The target is the 4Fe-4S ferredoxin-type domain-containing protein from Dependentiae bacterium.

Target sequence: MVMIPRALSNLVDVCNACILSCKRCIEAADECDKSSSSDECESGREFFIEASQQCIKDCELCIKICEEMIIQFNNDKHMSADDLEVLHRGVKTLGECVRICKESLDRCERNVECKTASRAAGAICDDAIKACDEWVELCEKHDSAHSARNL

Starting minibinder: RRRRRRRRRLRRLRRYRDRAFDDYLRFFTQLSDYVLRVLHANRYSGSDSSRYAEDIIERLRREMNDALRRFLRVEEKYRRRRRRRRRAEAA

A model of the two together, with the target as the first chain:
């Protein structure tokens, strides 16, 4: 049966995209925080707005894919309670990332306390990356166990 | 004056990298949207993915991965040039 490995491959794909988008958001937040001249501040604000918009979209897609997989795994009874807890914990972390990035995006679009707001978004993006890394590790664990049985 | 030229070249490379990343994200979004529709349909029908859907997913993943590889090449160029600029400015 190859359905579980394909579902895990789909989750890995969205996790990788989410990790890359979160890293870009952290880069943008760092540039915004370090900016000092008027030109640098405007450039950093624009970069952060673009990066945070994409980070929100990718985190939302990642949550949606994970939630569909949790439903499928429960129906097929392929995951332990510990594995499901890792997935649920990650959904909470990514949901918090979406919430904070939306608040930070709004402040930066209004040009109100954007440096402070971008710093907050950068911090939660670090947590989102860790959550996605945990999901990738979980997927790799299940993929290795599945491959070994099929040999 | 050398610093200004290096900074301008680095900004152009970063914009090129960002465009390559946007390409990757477009293919990723196409794949992710399709996967969600397939997972949702499988839940309501109670059936596994069709061979047709699996072929489409495989094609979309291949396109996404091709775009990802292009982005990673540009990202490596950007990071190498950024490191060289930082060393030159520290000297």
């Amino acid at each position: 049966m190859v359905m579980i490995p394909r579902a895990l491959s789909n989750l890995v794909d969205v996790c990788n995209a989410c990790i890359l988008s979160c890293k870009r958001c952290i880069e943008a937040a760092d540039e915004c925080d370090k900016s000092s001249s008027s030109d640098e501040c405007e450039s950093g604000r624009e970069f952060f707005i673009e990066a945070s918009q994409q980070c929100i979209k990718d985190c939302e897609l990642c949550i949606k894919i994970c939630e569909e997989m949790i439903i499928q795994f429960n129906n097929d009874k392929h995951m332990s309670a510990d594995d499901l807890e890792v997935l649920h914990r990650g959904v909470k972390t990514l949901g918090e990332c979406v919430r904070i990035c939306k608040e930070s995006l709004d402040r930066c679009e209004r040009n109100v306390e954007c440096k402070t707001a971008s710093r907050a978004a950068g911090a939660i993006c670090d947590d989102a990356i860790k959550a996605c890394d945990e999901w990738v590790e979980l997927c790799e664990k299940h993929d290795s166990a599945h491959s070994a049985r099929n040999l | 004056r050398r610093r200004r030229r290096r900074r301008r070249r680095l900004r152009r490379l970063r914009r090129y990298r960002d465009r390559a990343f946007d390409d990757y994200l477009r293919f990723f979004t196409q794949l992710s949207d399709y996967v969600l529709r397939v997972l949702h349909a499988n839940r309501y029908s109670g059936s596994d993915s069709s061979r047709y859907a699996e072929d489409i997913i495989e094609r979309l993943r291949r396109e996404m991965n091709d775009a990802l590889r292009r982005f990673l090449r540009v990202e490596e160029k950007y990071r190498r040039r950024r490191r060289r600029r930082r060393r030159a400015e520290a000297a």

All structures and binding outcomes here were predicted by computation, with no experimental measurements behind them.

## Round 1: F21→E/D48→F

Against the starting design, F21→E/D48→F likely lost heavily on binding. On the binder's first helix, F21 had rested against target L20 and R24, while loop residue D48 had no lasting contact. The variant could not be placed reliably, perhaps because glutamate replaced a broad nonpolar surface with a charge.

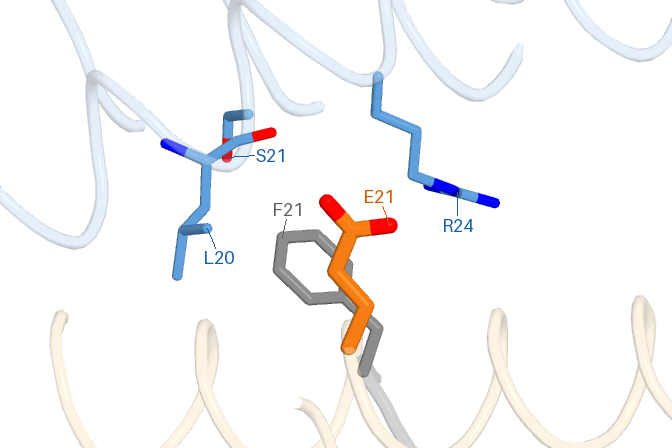
F21→E overlaid on the earlier pose near target L20, S21 and R24, with the old side chain gray, the new one orange and target residues blue. In every panel, a dashed line is a polar contact in that particular model; only those that persist from model to model count as bonds in the text.

## Round 2: Y24→F/I57→V

With Y24→F/I57→V, the binder was predicted to grip the target far worse. Its Y24 had lain against target A17 and L20, and I57, on the second helix, had grazed target N10. Removing a hydroxyl and a methyl group left no dependable pose, which those contacts do not explain.

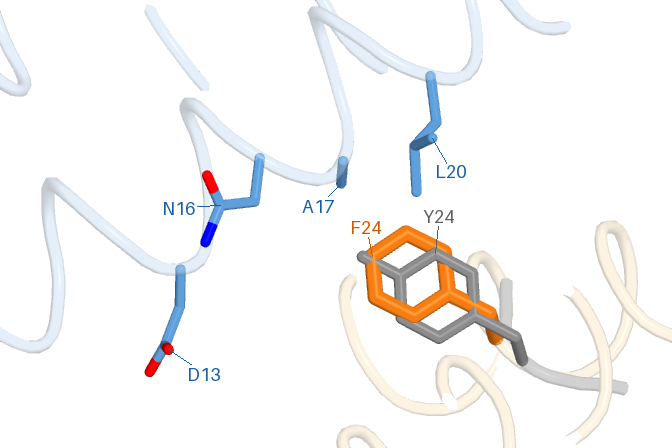
Y24→F overlaid on the earlier pose near target D13, N16, A17 and L20.

## Round 3: L36→I/R43→N

Relative to the starting design, L36→I/R43→N made the modelled interaction much weaker. Binder L36 had covered target K64 and I65, while R43 paired with target E68 and touched I71. The new pose was uncertain. Neutral asparagine cannot form that salt bridge, a possible cause.

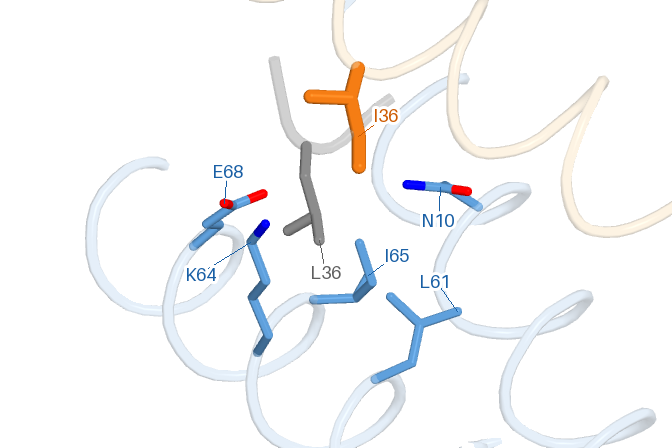
L36→I near target K64, I65 and E68.

## Round 4: L25→Q/R61→N

The predicted effect of L25→Q/R61→N on binding was unfavorable. Binder Q25 kept leucine's contact with target Q54 and added a hydrogen bond to D58. On the second helix, R61 had hydrogen-bonded to target N10 and formed a salt bridge with D13, whereas the shorter N61 only brushed D13. That loss may have outweighed the gain.

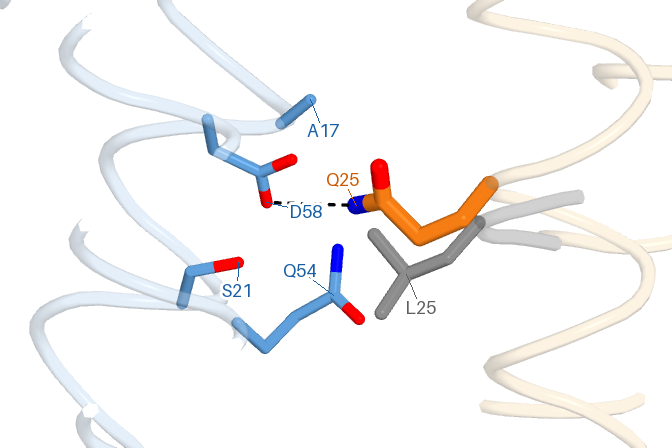
L25→Q near target Q54 and D58.

## Round 5: F28→I/I56→R

Against the starting design, F28→I/I56→R likely won on binding by a wide margin. Mid-helix, binder F28 had touched target V14, A17 and L61; I28 kept V14 and L61 but exchanged A17 for D13. Binder F21 also gained target S21 and Q54.

Binder position 56 made no persistent contact either way, so a compact isoleucine letting the helix seat better is a plausible reading, though neither change was tested alone. Both were carried forward.

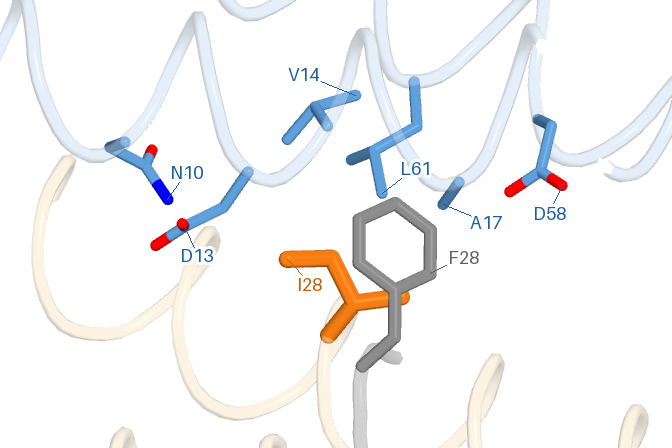
F28→I near target D13, V14, A17 and L61.

## Round 6: S32→G/M64→K

With S32→G/M64→K, the computed grip was about the same as in the best design so far. Binder S32 had hydrogen-bonded to target N10 and touched L61 and I65; glycine only skimmed N10. Binder K64 kept methionine's contact with target D13 and added a salt bridge. The pose shifted and other charge pairs rearranged, so gains and losses may have cancelled. Neither change was kept.

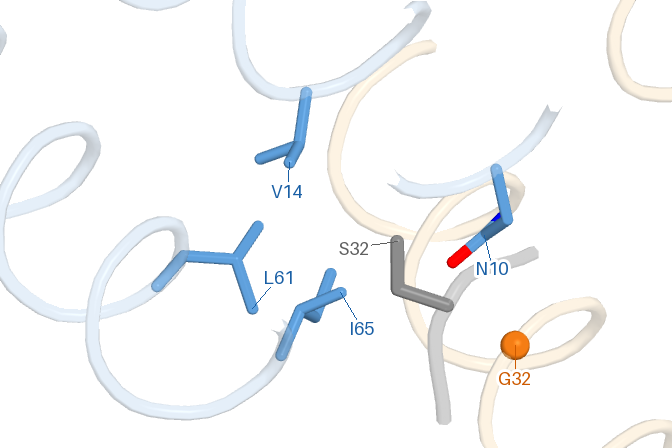
S32→G near target N10, L61 and I65.

## Round 7: Y24→R/Y78→A

Relative to the best design so far, Y24→R/Y78→A made the predicted interaction far weaker. Binder Y24 had sat against target A17, and Y78 had lightly touched target E27 and E31. No trustworthy pose emerged. Since the phenylalanine variant also fared badly, tyrosine itself may matter at 24, although both tests included another change.

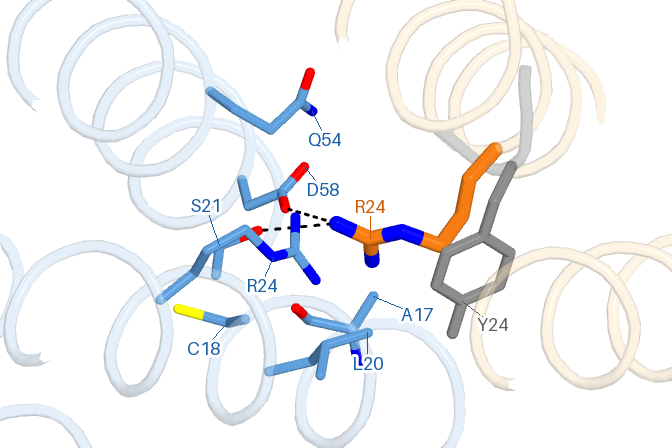
Y24→R near target A17, L20, S21 and R24.

## Round 8: V35→I/L36→I

V35→I/L36→I was predicted to be neutral for binding and was not adopted. On the first helix, binder position 35 still met target N10, and 36 still met K64, I65 and E68. Similar aliphatic side chains seemed interchangeable here. This points toward R43→N as the trouble in round 3, though the surrounding design differed.

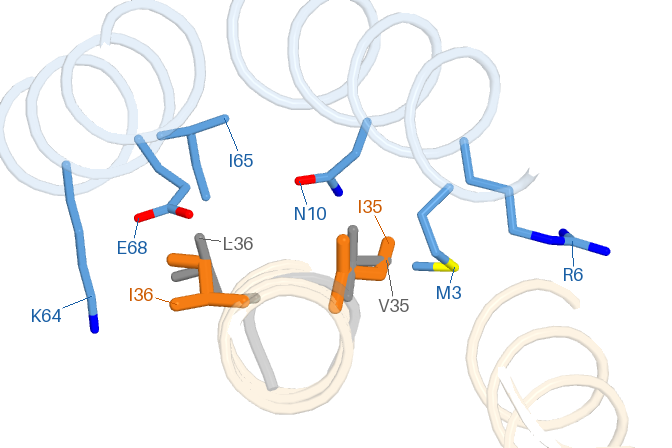
V35→I/L36→I near target N10, K64, I65 and E68.

## Round 9: D18→N/L39→N

Against the best design so far, D18→N/L39→N likely tied on binding. Binder D18 had formed a salt bridge with target R24 and a backbone-mediated hydrogen bond with Q54, but sat near the like-charged E50. N18 made just a hydrogen bond to R24, perhaps shedding attraction and repulsion together. Binder N39 kept leucine's contact with target M3 and hydrogen-bonded to R6. The pair was set aside.

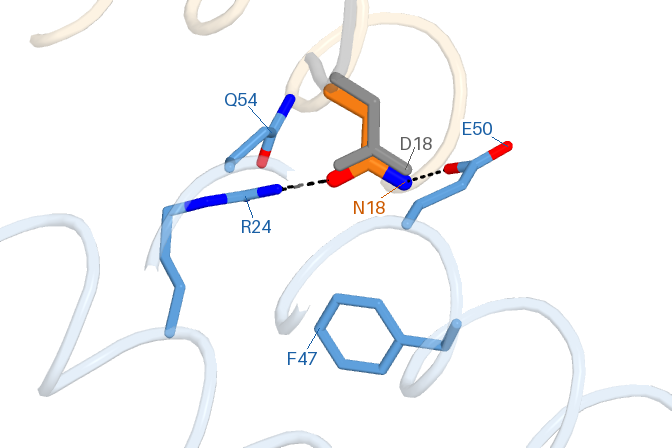
D18→N near target R24, E50 and Q54.

## Round 10: R11→Q/F21→T

With R11→Q/F21→T, the modelled binder held the target much less well. Its position 11 made only glancing contacts before and after. Binder F21 had spanned target L20, S21, R24 and Q54, but T21 reached only Q54. Threonine was probably too small to cover this patch.

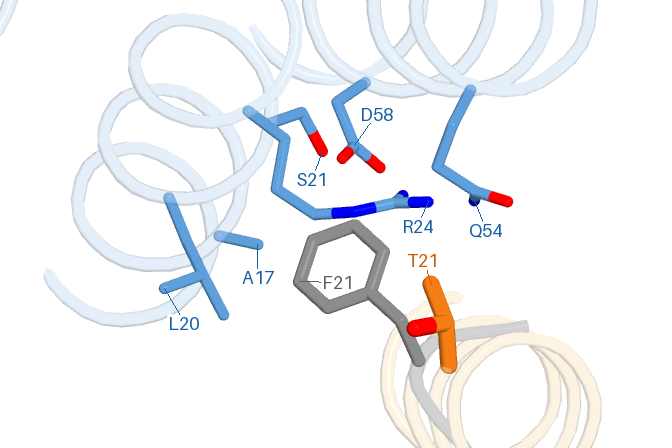
F21→T near target L20, S21, R24 and Q54.

## Round 11: R14→L/I28→F

Relative to the best design so far, R14→L/I28→F greatly weakened the predicted interaction, leaving the pose unresolved. Binder R14 had paired with target E31, hydrogen-bonded to S43 and leaned on F47; leucine can make neither polar link. Restoring the binder's F28 also put a bulky ring back beside target V14 and L61. Either could have contributed.

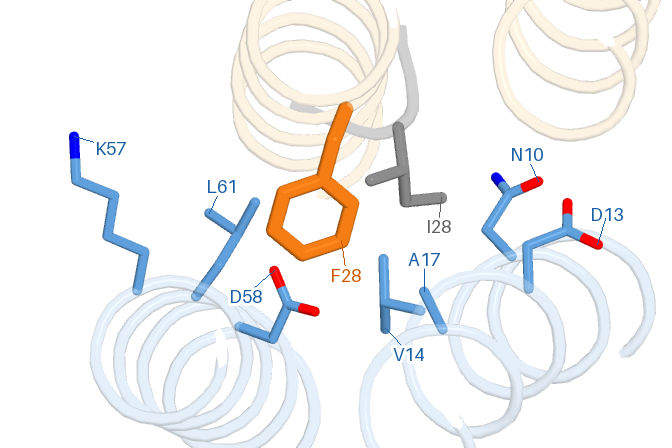
I28→F near target D13, V14, A17 and L61.

## Round 12: S32→I/E54→N

The computed effect of S32→I/E54→N was to worsen binding. Binder I32 touched target N10, V14 and L61 but lacked serine's hydrogen bond to N10. On the second helix, E54's salt bridge with target R6 became a hydrogen bond, and binder L39 and N42 lost target M3. Since glycine at 32 had been tolerated, added bulk or the lost charge pair seemed likelier causes than the missing hydroxyl.

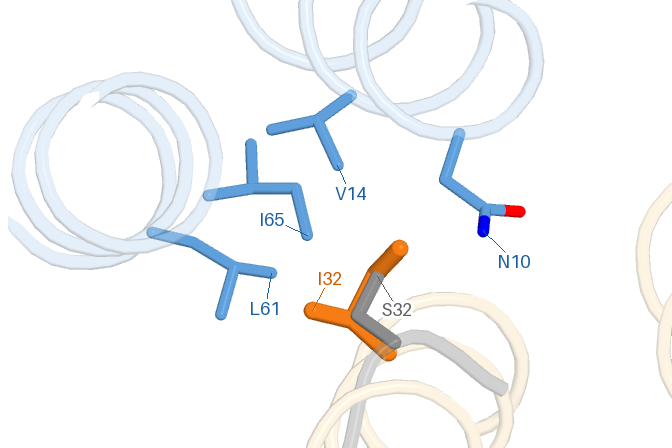
S32→I near target N10, V14, L61 and I65.

## Round 13: R17→L/S49→A

Against the best design so far, R17→L/S49→A likely won on binding. Binder R17 had paired with target E27 and touched F47, but lay close to the positive R24; L17 merely brushed R24. Binder R79 now paired with target E27, and binder D22 hydrogen-bonded to target Q54.

Loop position 49 had no stable target contact before or after. Relief of repulsion may therefore explain the gain, though it was not isolated. Both changes were carried forward.

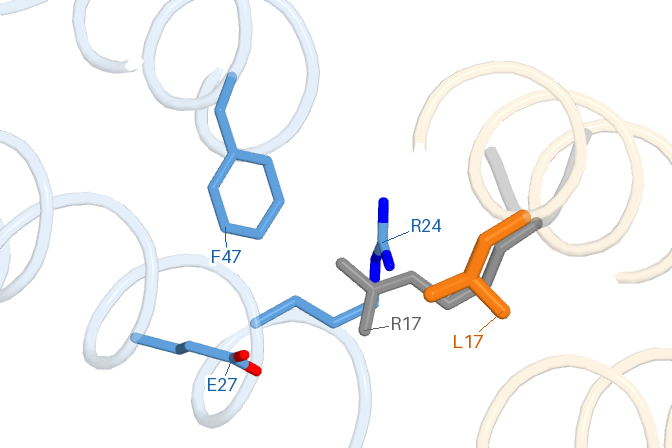
R17→L near target R24, E27 and F47.

## Round 14: F21→L/D22→N

With F21→L/D22→N, the predicted grip was far poorer than in the best design so far. Of the target residues that binder F21 had covered, leucine retained only Q54. Binder N22 removed a like charge near target E50 but lost aspartate's hydrogen bond to Q54. Together with the glutamate and threonine variants, this suggested that position 21 needs a broad ring, beyond simple hydrophobicity.

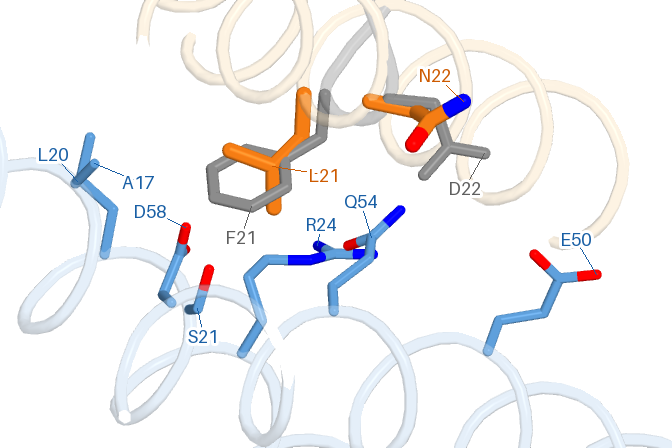
F21→L/D22→N near target L20, S21, R24, E50 and Q54.

## Round 15: V35→I/L36→I

Relative to the best design so far, now carrying L17 and A49, V35→I/L36→I made the modelled interaction neither stronger nor weaker. Binder I35 still met target N10, while I36 kept target K64 and I65 but lost E68. The swaps again appeared to preserve enough packing, and were not retained.

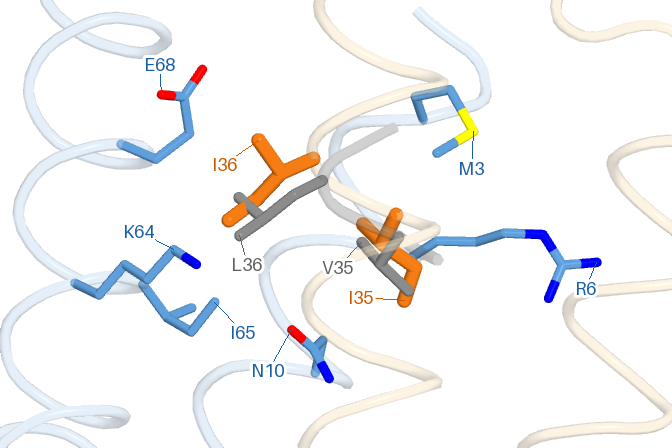
V35→I/L36→I near target N10, K64, I65 and E68.

## Round 16: L25→A/R79→Q

L25→A/R79→Q had a neutral predicted effect on binding and was not kept. Binder L25 had pressed against target Q54, whereas alanine only grazed Q54 and D58. On the second helix, R79's salt bridge with target E27 became a hydrogen bond. Binder Y24 and I28 made new contacts with target A17, possibly compensating.

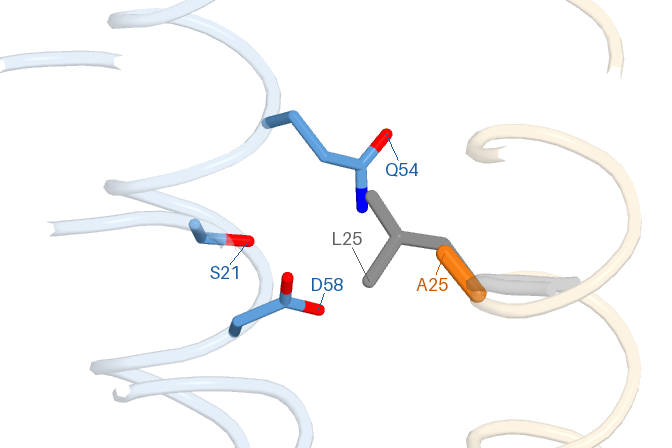
L25→A near target S21, Q54 and D58.

## What the target wants

The best design overall came from round 13. It carried R17→L/F28→I/S49→A/I56→R and was predicted to bind far better than the start, with a confidently modelled interface.

Final sequence: RRRRRRRRRLRRLRRYLDRAFDDYLRFITQLSDYVLRVLHANRYSGSDASRYAEDRIERLRREMNDALRRFLRVEEKYRRRRRRRRRAEAA

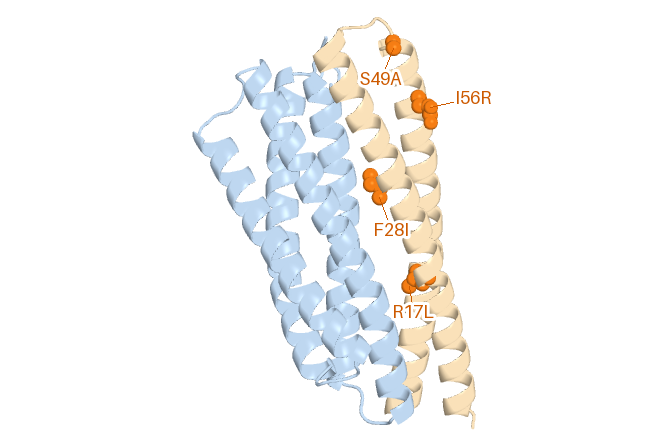
The final complex, with the target pale blue, the binder pale orange and side chains that differ from the start as orange spheres.

The predictions favor a binder whose first helix supplies phenylalanine at 21 across target L20, S21, R24 and Q54, tyrosine at 24 against target A17, and a compact isoleucine at 28 beside target D13 and V14. A small residue suits binder position 32, and medium aliphatic ones suit 35 and 36. Binder positions 18, 25, 39, 64 and 79 appeared more forgiving.

Around this core, the predictions favor complementary charges: binder R14 with target E31, binder E54 with target R6, and binder R61 with target D13. They argue against shrinking the ring at 21, replacing Y24, adding bulk at 28 or 32, and placing a positive charge at 17 beside target R24. Because changes always came in pairs, each of these preferences remains an inference.